Client: The target is a TetR family transcriptional regulator from Burkholderiaceae.

Target sequence: MARWEADARRRLTEAALELFTRQGFAATTTAEIAAAAGLTQRTFFRYFKDKQEVLFGSATVFRERLEQCVVEAPTALSPISAARVALIALSREIEPGRDRLSSRERIIASSPELQEREAAKVRDLSSALSGALTRRGTACSDAELIAQTMLCLFGVAYRQWLKAASKQTLEALFAVNVDDLRQMLNEDVI

Starting minibinder: DDDDDDDDEEEDEEEEELMRQMKEEVRSKAQYARANGMSSRAAKRLVLLVIAKYLRRIQRIFYRRS

Predicted complex (target, then binder):
Amino acid sequence: MARWEADARRRLTEAALELFTRQGFAATTTAEIAAAAGLTQRTFFRYFKDKQEVLFGSATVFRERLEQCVVEAPTALSPISAARVALIALSREIEPGRDRLSSRERIIASSPELQEREAAKVRDLSSALSGALTRRGTACSDAELIAQTMLCLFGVAYRQWLKAASKQTLEALFAVNVDDLRQMLNEDVI
Amino acid sequence: DDDDDDDDEEEDEEEEELMRQMKEEVRSKAQYARANGMSSRAAKRLVLLVIAKYLRRIQRIFYRRS
């Protein structure tokens, strides 16, 4: 991979997030983003289909990584534990990007169109997690329920992690939520 | 005044209340499952349905900012 290509994508992403924050998503053009990065609009379209892809272009890689982590989790783990291990691995991978993800979250919150696409991304993740659990042998209806529950817990931890100047990592916040779930399932139900 | 701080406080209070309600209903359903002799699998599924219901409500708070 040529270093100038990784640099160009990074500069375009940084310029786009700055402009989206300063003047709004709808008001920002791809030409403005390219100019702010010191690049051309043609170069922008080499990396991104449109300006939304700056916010969503990594979704496929993230989904595939989630699937991989679940399938590779130790065979003996329960479905909840396999999902936990996978989401902890992803928590560690996205931790360095907290500032960028915080900006992304504020930009998405400002636009109903972006909010709808973020919701679709979450549904796709839930389907991917459910499919991976089914491939591990979990009955489809149980896999769907577990995937929805675990991704909702992850989403709560994610929002907590992005709000305020918390010193806790995403992994730590998610671990607390999963421990609460485990206690609710083990203490009083069985 | 900075409206962002007020909105965050209202979201935090709403989230905390929903978490409290979730835990209360989980305890209630667990007691119901024991009183009715439900299998472990059925009881866990009942509790997970309650948790998913409340967690979806909490996630909707995220998407109401605009």

Consultant: The structures, and every verdict on whether binding rises, falls or holds, are computed rather than measured.

Client: Tell me if these binder replacements compromise binding: D to E at position 12, S to L at 40, R to W at 45 and L to Y at 55.

Consultant: Yes, predicted binding suffers badly. Originally, binder D12 and R45 form salt bridges with target K163 and D142, while L55 rests against target C152 and L153. Bulky aromatics may fit poorly, but the variant cannot be placed reliably, and no single replacement can be blamed.

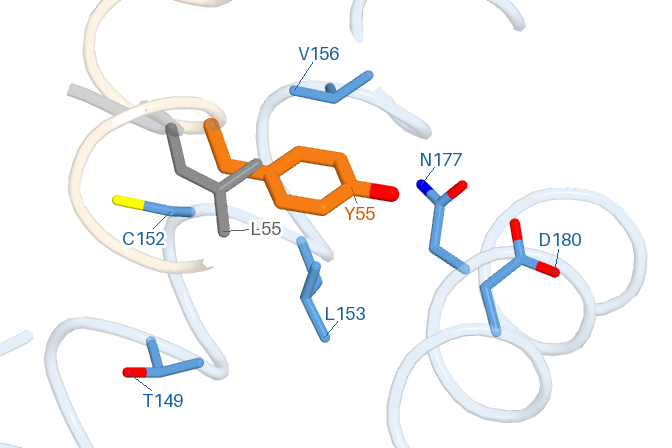
L to Y at position 55 near target C152 and L153, with the old side chain gray, the new one orange and target residues blue. Only one of the repeated predictions is pictured each time, with dashes for its possible hydrogen bonds; the discussion ignores those that don't recur across predictions.

Client: Does the variant with R to N at position 45 and Y to Q at 63 weaken or strengthen the association?

Consultant: It weakens the modelled association greatly, leaving no trustworthy pose. Binder R45 contacts target D142 and L145, and Y63 meets target E118. Short, neutral asparagine cannot keep the D142 salt bridge, which may contribute.

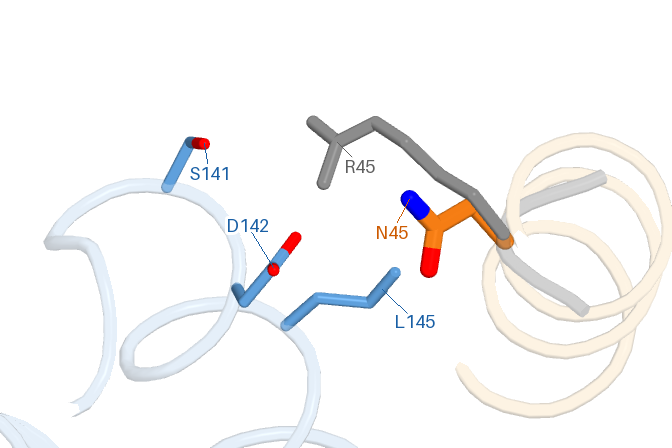
R to N at position 45, beside target S141, D142 and L145.

Client: Do D to E at position 8, R to Q at 41 and L to F at 49 hurt binding?

Consultant: Yes, they are predicted to hurt. The original residues contact target K163, D142 and L145, respectively. The new contacts are uncertain, though glutamine lacks the charge that pairs binder R41 with D142.

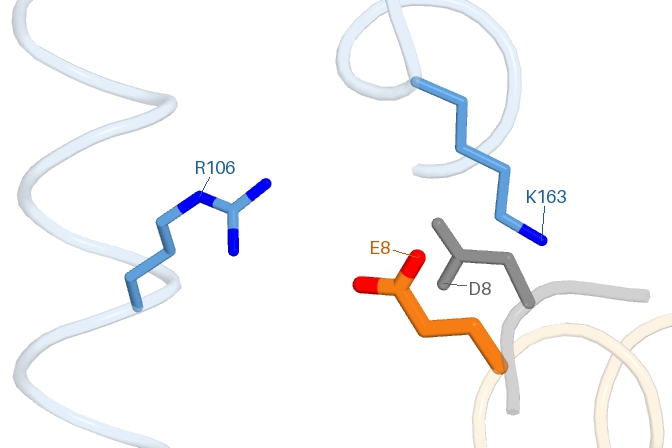
D to E at position 8, with target R106 and K163.

Client: Tell me if K to R at position 23 with A to K at 30 compromises binding.

Consultant: It doesn't; predicted binding strengthens, making this the running best. Binder K23 only grazes target D180, whereas R23 forms a salt bridge with it. Position 30 trades packing against target D188 and V189 for contact with I190 and a hydrogen bond to the M184 backbone. Longer reach plausibly helps at either position.

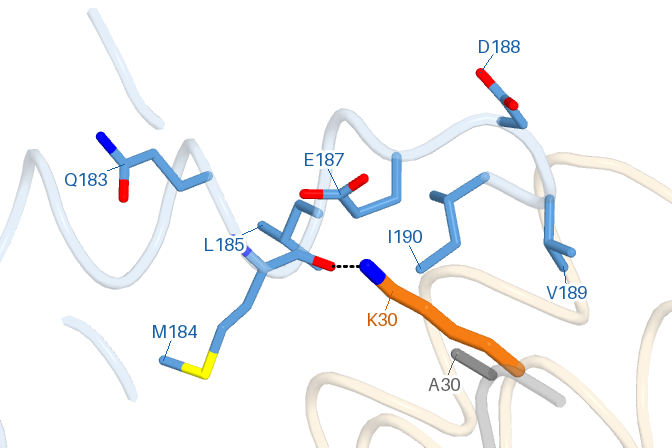
A to K at position 30, near target M184, V189 and I190.

Client: Does V to Y at position 26 with S to E at 40 weaken or strengthen the association?

Consultant: It is expected to weaken it. Binder V26 nestles against target M184, while S40 has no steady partner. Tyrosine may crowd the methionine, but there is no dependable pose to confirm that.

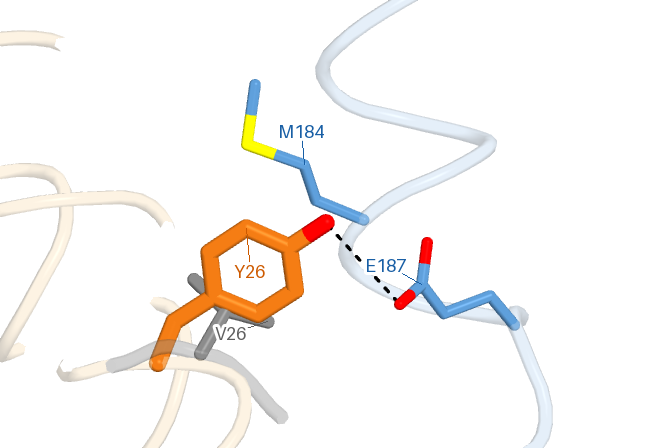
V to Y at position 26, beside target M184 and E187.

Client: Do R to K at position 41 and R to N at 45 hurt binding?

Consultant: Yes, computed binding falls. Binder K41 preserves the salt bridge to target D142. N45 hydrogen-bonds to D142 but loses arginine's charge pairing and its contacts with target S141 and L145, suggesting that a hydrogen bond alone is insufficient here.

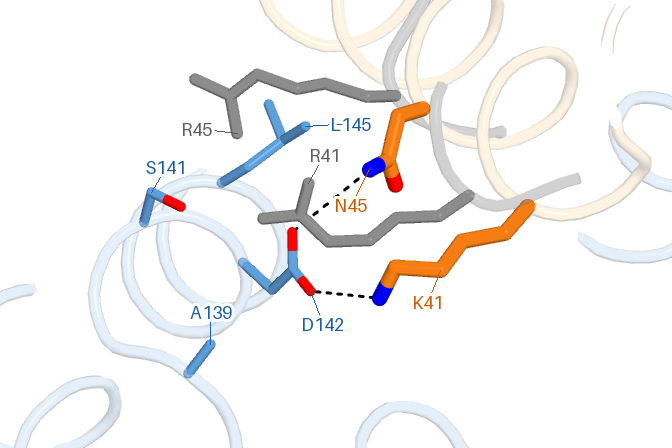
R to K at position 41 and R to N at 45, near target S141, D142 and L145.

Client: Tell me if Q to R at position 31 with L to R at 49 compromises binding.

Consultant: No, predicted binding improves, and both carry forward. Binder R49 lies against target L145 as leucine does, and position 31 has no steady contact either way. Small packing shifts occur elsewhere, but the contacts don't clearly explain the gain.

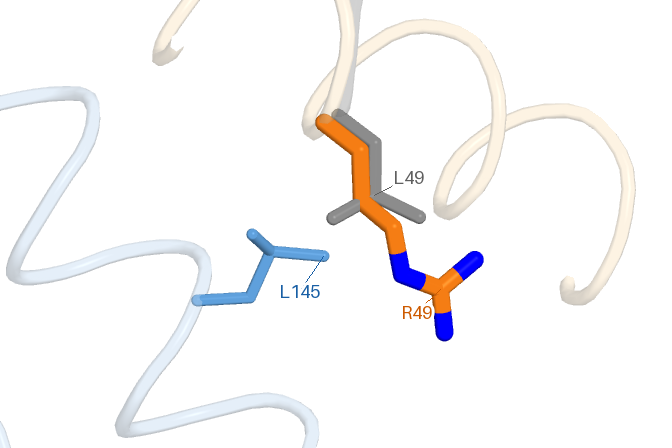
L to R at position 49, beside target L145.

Client: Does the variant with E to D at position 11, D to E at 12, I to E at 51 and S to A at 66 weaken or strengthen the association?

Consultant: It sharply weakens the predicted association, and its placement is uncertain. In the running best, binder E11 and D12 pair with target K163, S66 contacts target A109, and I51 sits against target L181 and M184. Putting a charge on that greasy patch is the likeliest problem.

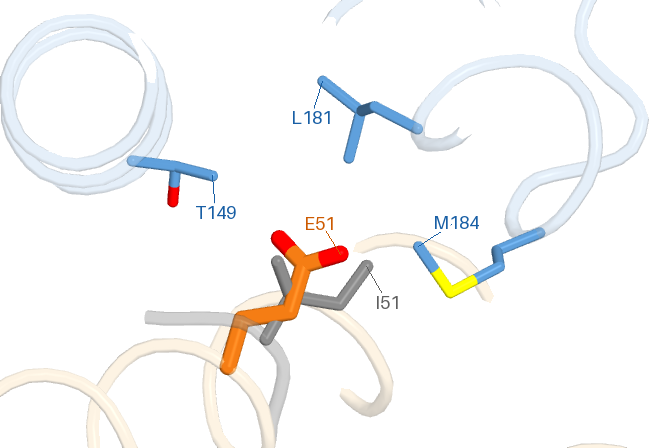
I to E at position 51, laid onto the earlier pose near target T149, L181 and M184.

Client: Do E to D at position 15, V to I at 47 and F to V at 62 hurt binding?

Consultant: Yes, modelled binding declines. Binder position 15 loses its salt bridge to target R159 and hydrogen bond to Q160. V62 keeps target R159 but drops E105 and A109, while I47 still meets target L185. The two shortened side chains probably lack reach.

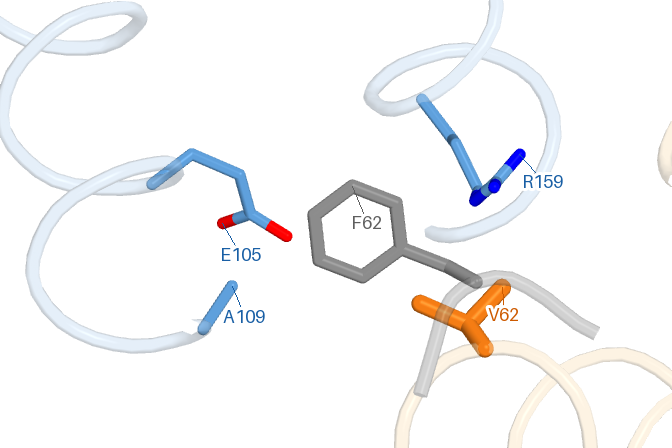
F to V at position 62, with target E105, A109 and R159.

Client: Tell me if V to I at position 26 with A to G at 52 compromises binding.

Consultant: Yes, predicted binding is compromised. Binder I26 retains contact with target M184, but G52 loses alanine's faint touch on target T149. Glycine may also destabilize the second helix.

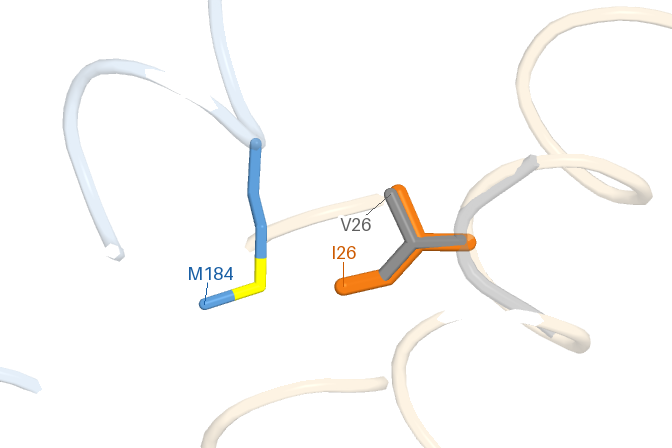
V to I at position 26, beside target M184.

Client: Does the variant with E to L at position 11, A to I at 52 and F to Y at 62 weaken or strengthen the association?

Consultant: It greatly strengthens the computed association and becomes the running best. Binder I52 fits against target Q148 and T149, plausibly filling space alanine leaves empty. L11 gives up a salt bridge to target K163, and Y62 keeps only target R159. That points toward I52, although its effect isn't isolated.

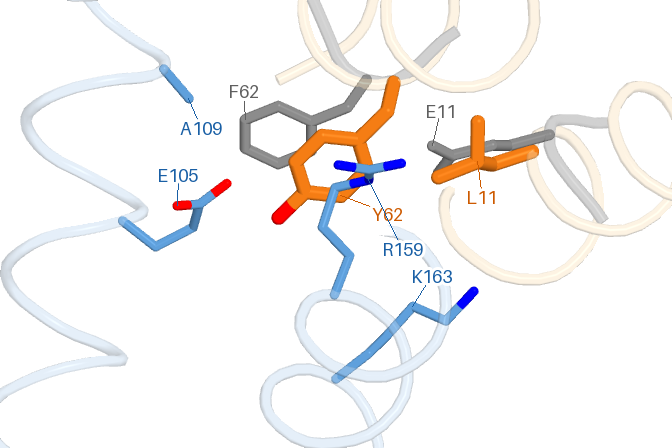
F to Y at position 62 and E to L at 11, with target E105, A109, R159 and K163.

Client: Do M to L at position 38, R to H at 45, Y to M at 63 and S to M at 66 hurt binding?

Consultant: No, they are predicted to help, and all are kept. Binder H45 exchanges the salt bridge to target D142 for a hydrogen bond but, unlike asparagine, still packs against S141 and L145. Position 63 moves from target E105, A109 and Q115 to R159, while terminal M66 reaches target E105 and R106. Binder L38, in the loop, has no steady partner.

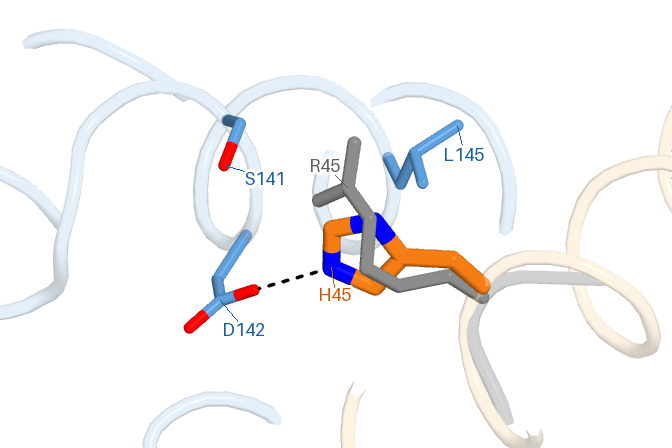
R to H at position 45, near target S141, D142 and L145.

Client: Tell me if D to E at position 12, I to V at 52 and R to A at 56 compromise binding.

Consultant: Yes, expected binding drops. Binder V52 keeps isoleucine's partners, but A56 loses the hydrogen bond to target Q148, and E12 loses a marginal contact with target K163. A looser hold around Q148 may be responsible.

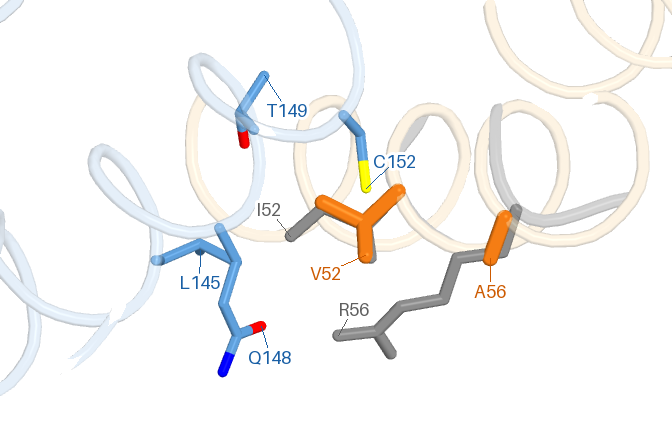
I to V at position 52 and R to A at 56, near target Q148 and T149.

Client: Does S to K at position 40 with A to E at 42 weaken or strengthen the association?

Consultant: Neither, by prediction, so the running best stands. Neither binder position steadily touches the target before or after, which probably explains why charges are tolerated.

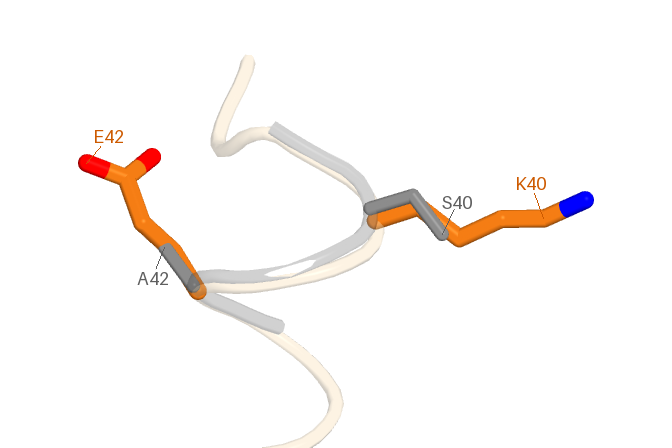
S to K at position 40 and A to E at 42, with no target residue close enough to draw.

Client: Do M to R at position 22, H to M at 45 and R to M at 49 hurt binding?

Consultant: Yes, predicted binding falls steeply. Binder R22 and M49 still meet target M184 and L145, respectively. M45 packs against target D142, L145 and I146 but loses the hydrogen bond, and binder R23 loses its salt bridge to target D180. Packing apparently cannot replace those polar links.

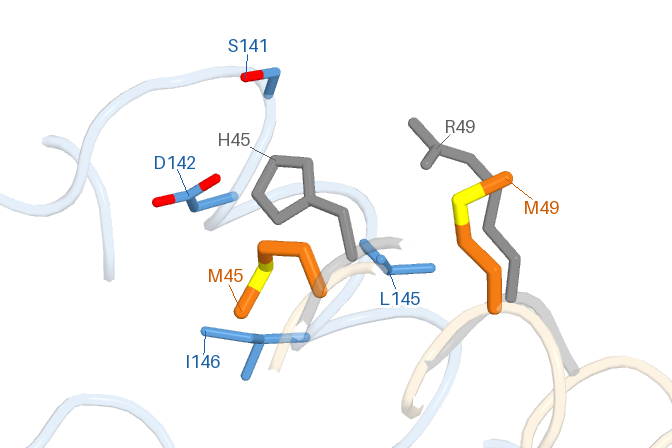
H to M at position 45 and R to M at 49, with target D142, L145 and I146.

Client: Tell me if R to K at position 23, L to R at 48 and I to Y at 51 compromise binding.

Consultant: Yes, computed binding is far weaker, with no credible pose. Binder L48 and I51 normally cover target T149, L181, M184 and L185, where added charge and bulk probably fit badly. Lysine may also forfeit the salt bridge to target D180.

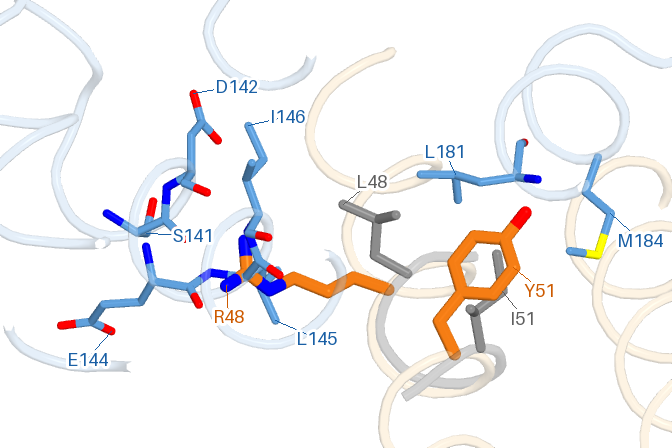
L to R at position 48 and I to Y at 51, laid onto the earlier pose near target L145, L181 and M184.

Client: Does D to A at position 7 with E to A at 24 weaken or strengthen the association?

Consultant: Neither; predicted binding is essentially unchanged, and they aren't kept. Both first-helix positions lack steady target contacts with either side chain.

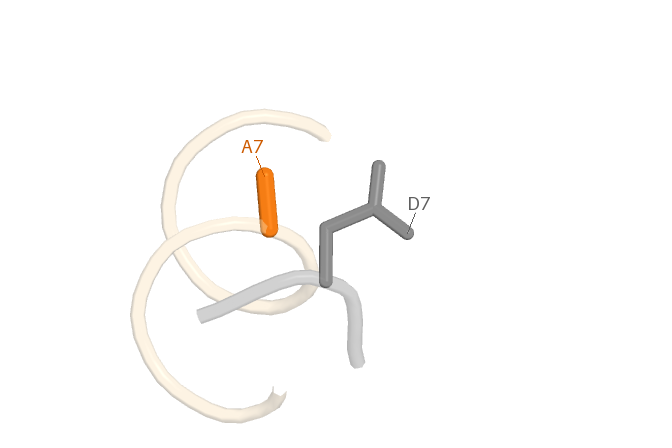
D to A at position 7, with no target residue near enough to show.

Client: Which design is best overall?

Consultant: The one with binder replacements L11, R23, K30, R31, L38, H45, R49, I52, Y62, M63 and M66. It is predicted to bind far better than the start, with a confidently modelled interface.

Final sequence: DDDDDDDDEELDEEEEELMRQMREEVRSKKRYARANGLSSRAAKHLVLRVIIKYLRRIQRIYMRRM

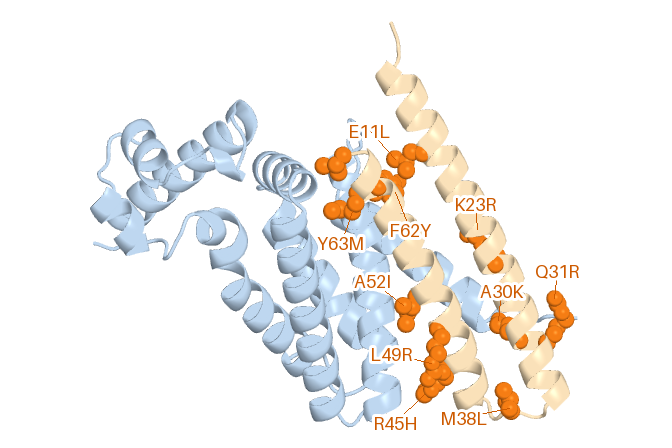
The final complex, with the target pale blue, the binder pale orange and side chains that differ from the start as orange spheres.

Client: What does this target want from a binder?

Consultant: The predictions favor an aliphatic center: binder L48, I51, I52 and L55 against target T149, C152, L153, L181, M184 and L185. Around it, they favor basic residues at binder positions 23, 27 and 41, facing target D180, E187 and D142, and long hydrogen-bonding side chains at 15, 30 and 56. Position 45 seems best when it both packs and hydrogen-bonds. Sizable side chains at 62, 63 and 66 cover target R159, E105 and R106.

Because the replacements come in groups, these individual preferences are inferences. The predictions argue against charge at 48 or 51, tyrosine at 26, 51 or 55, asparagine at 45, and shortening the side chains at 15, 52, 56 or 62.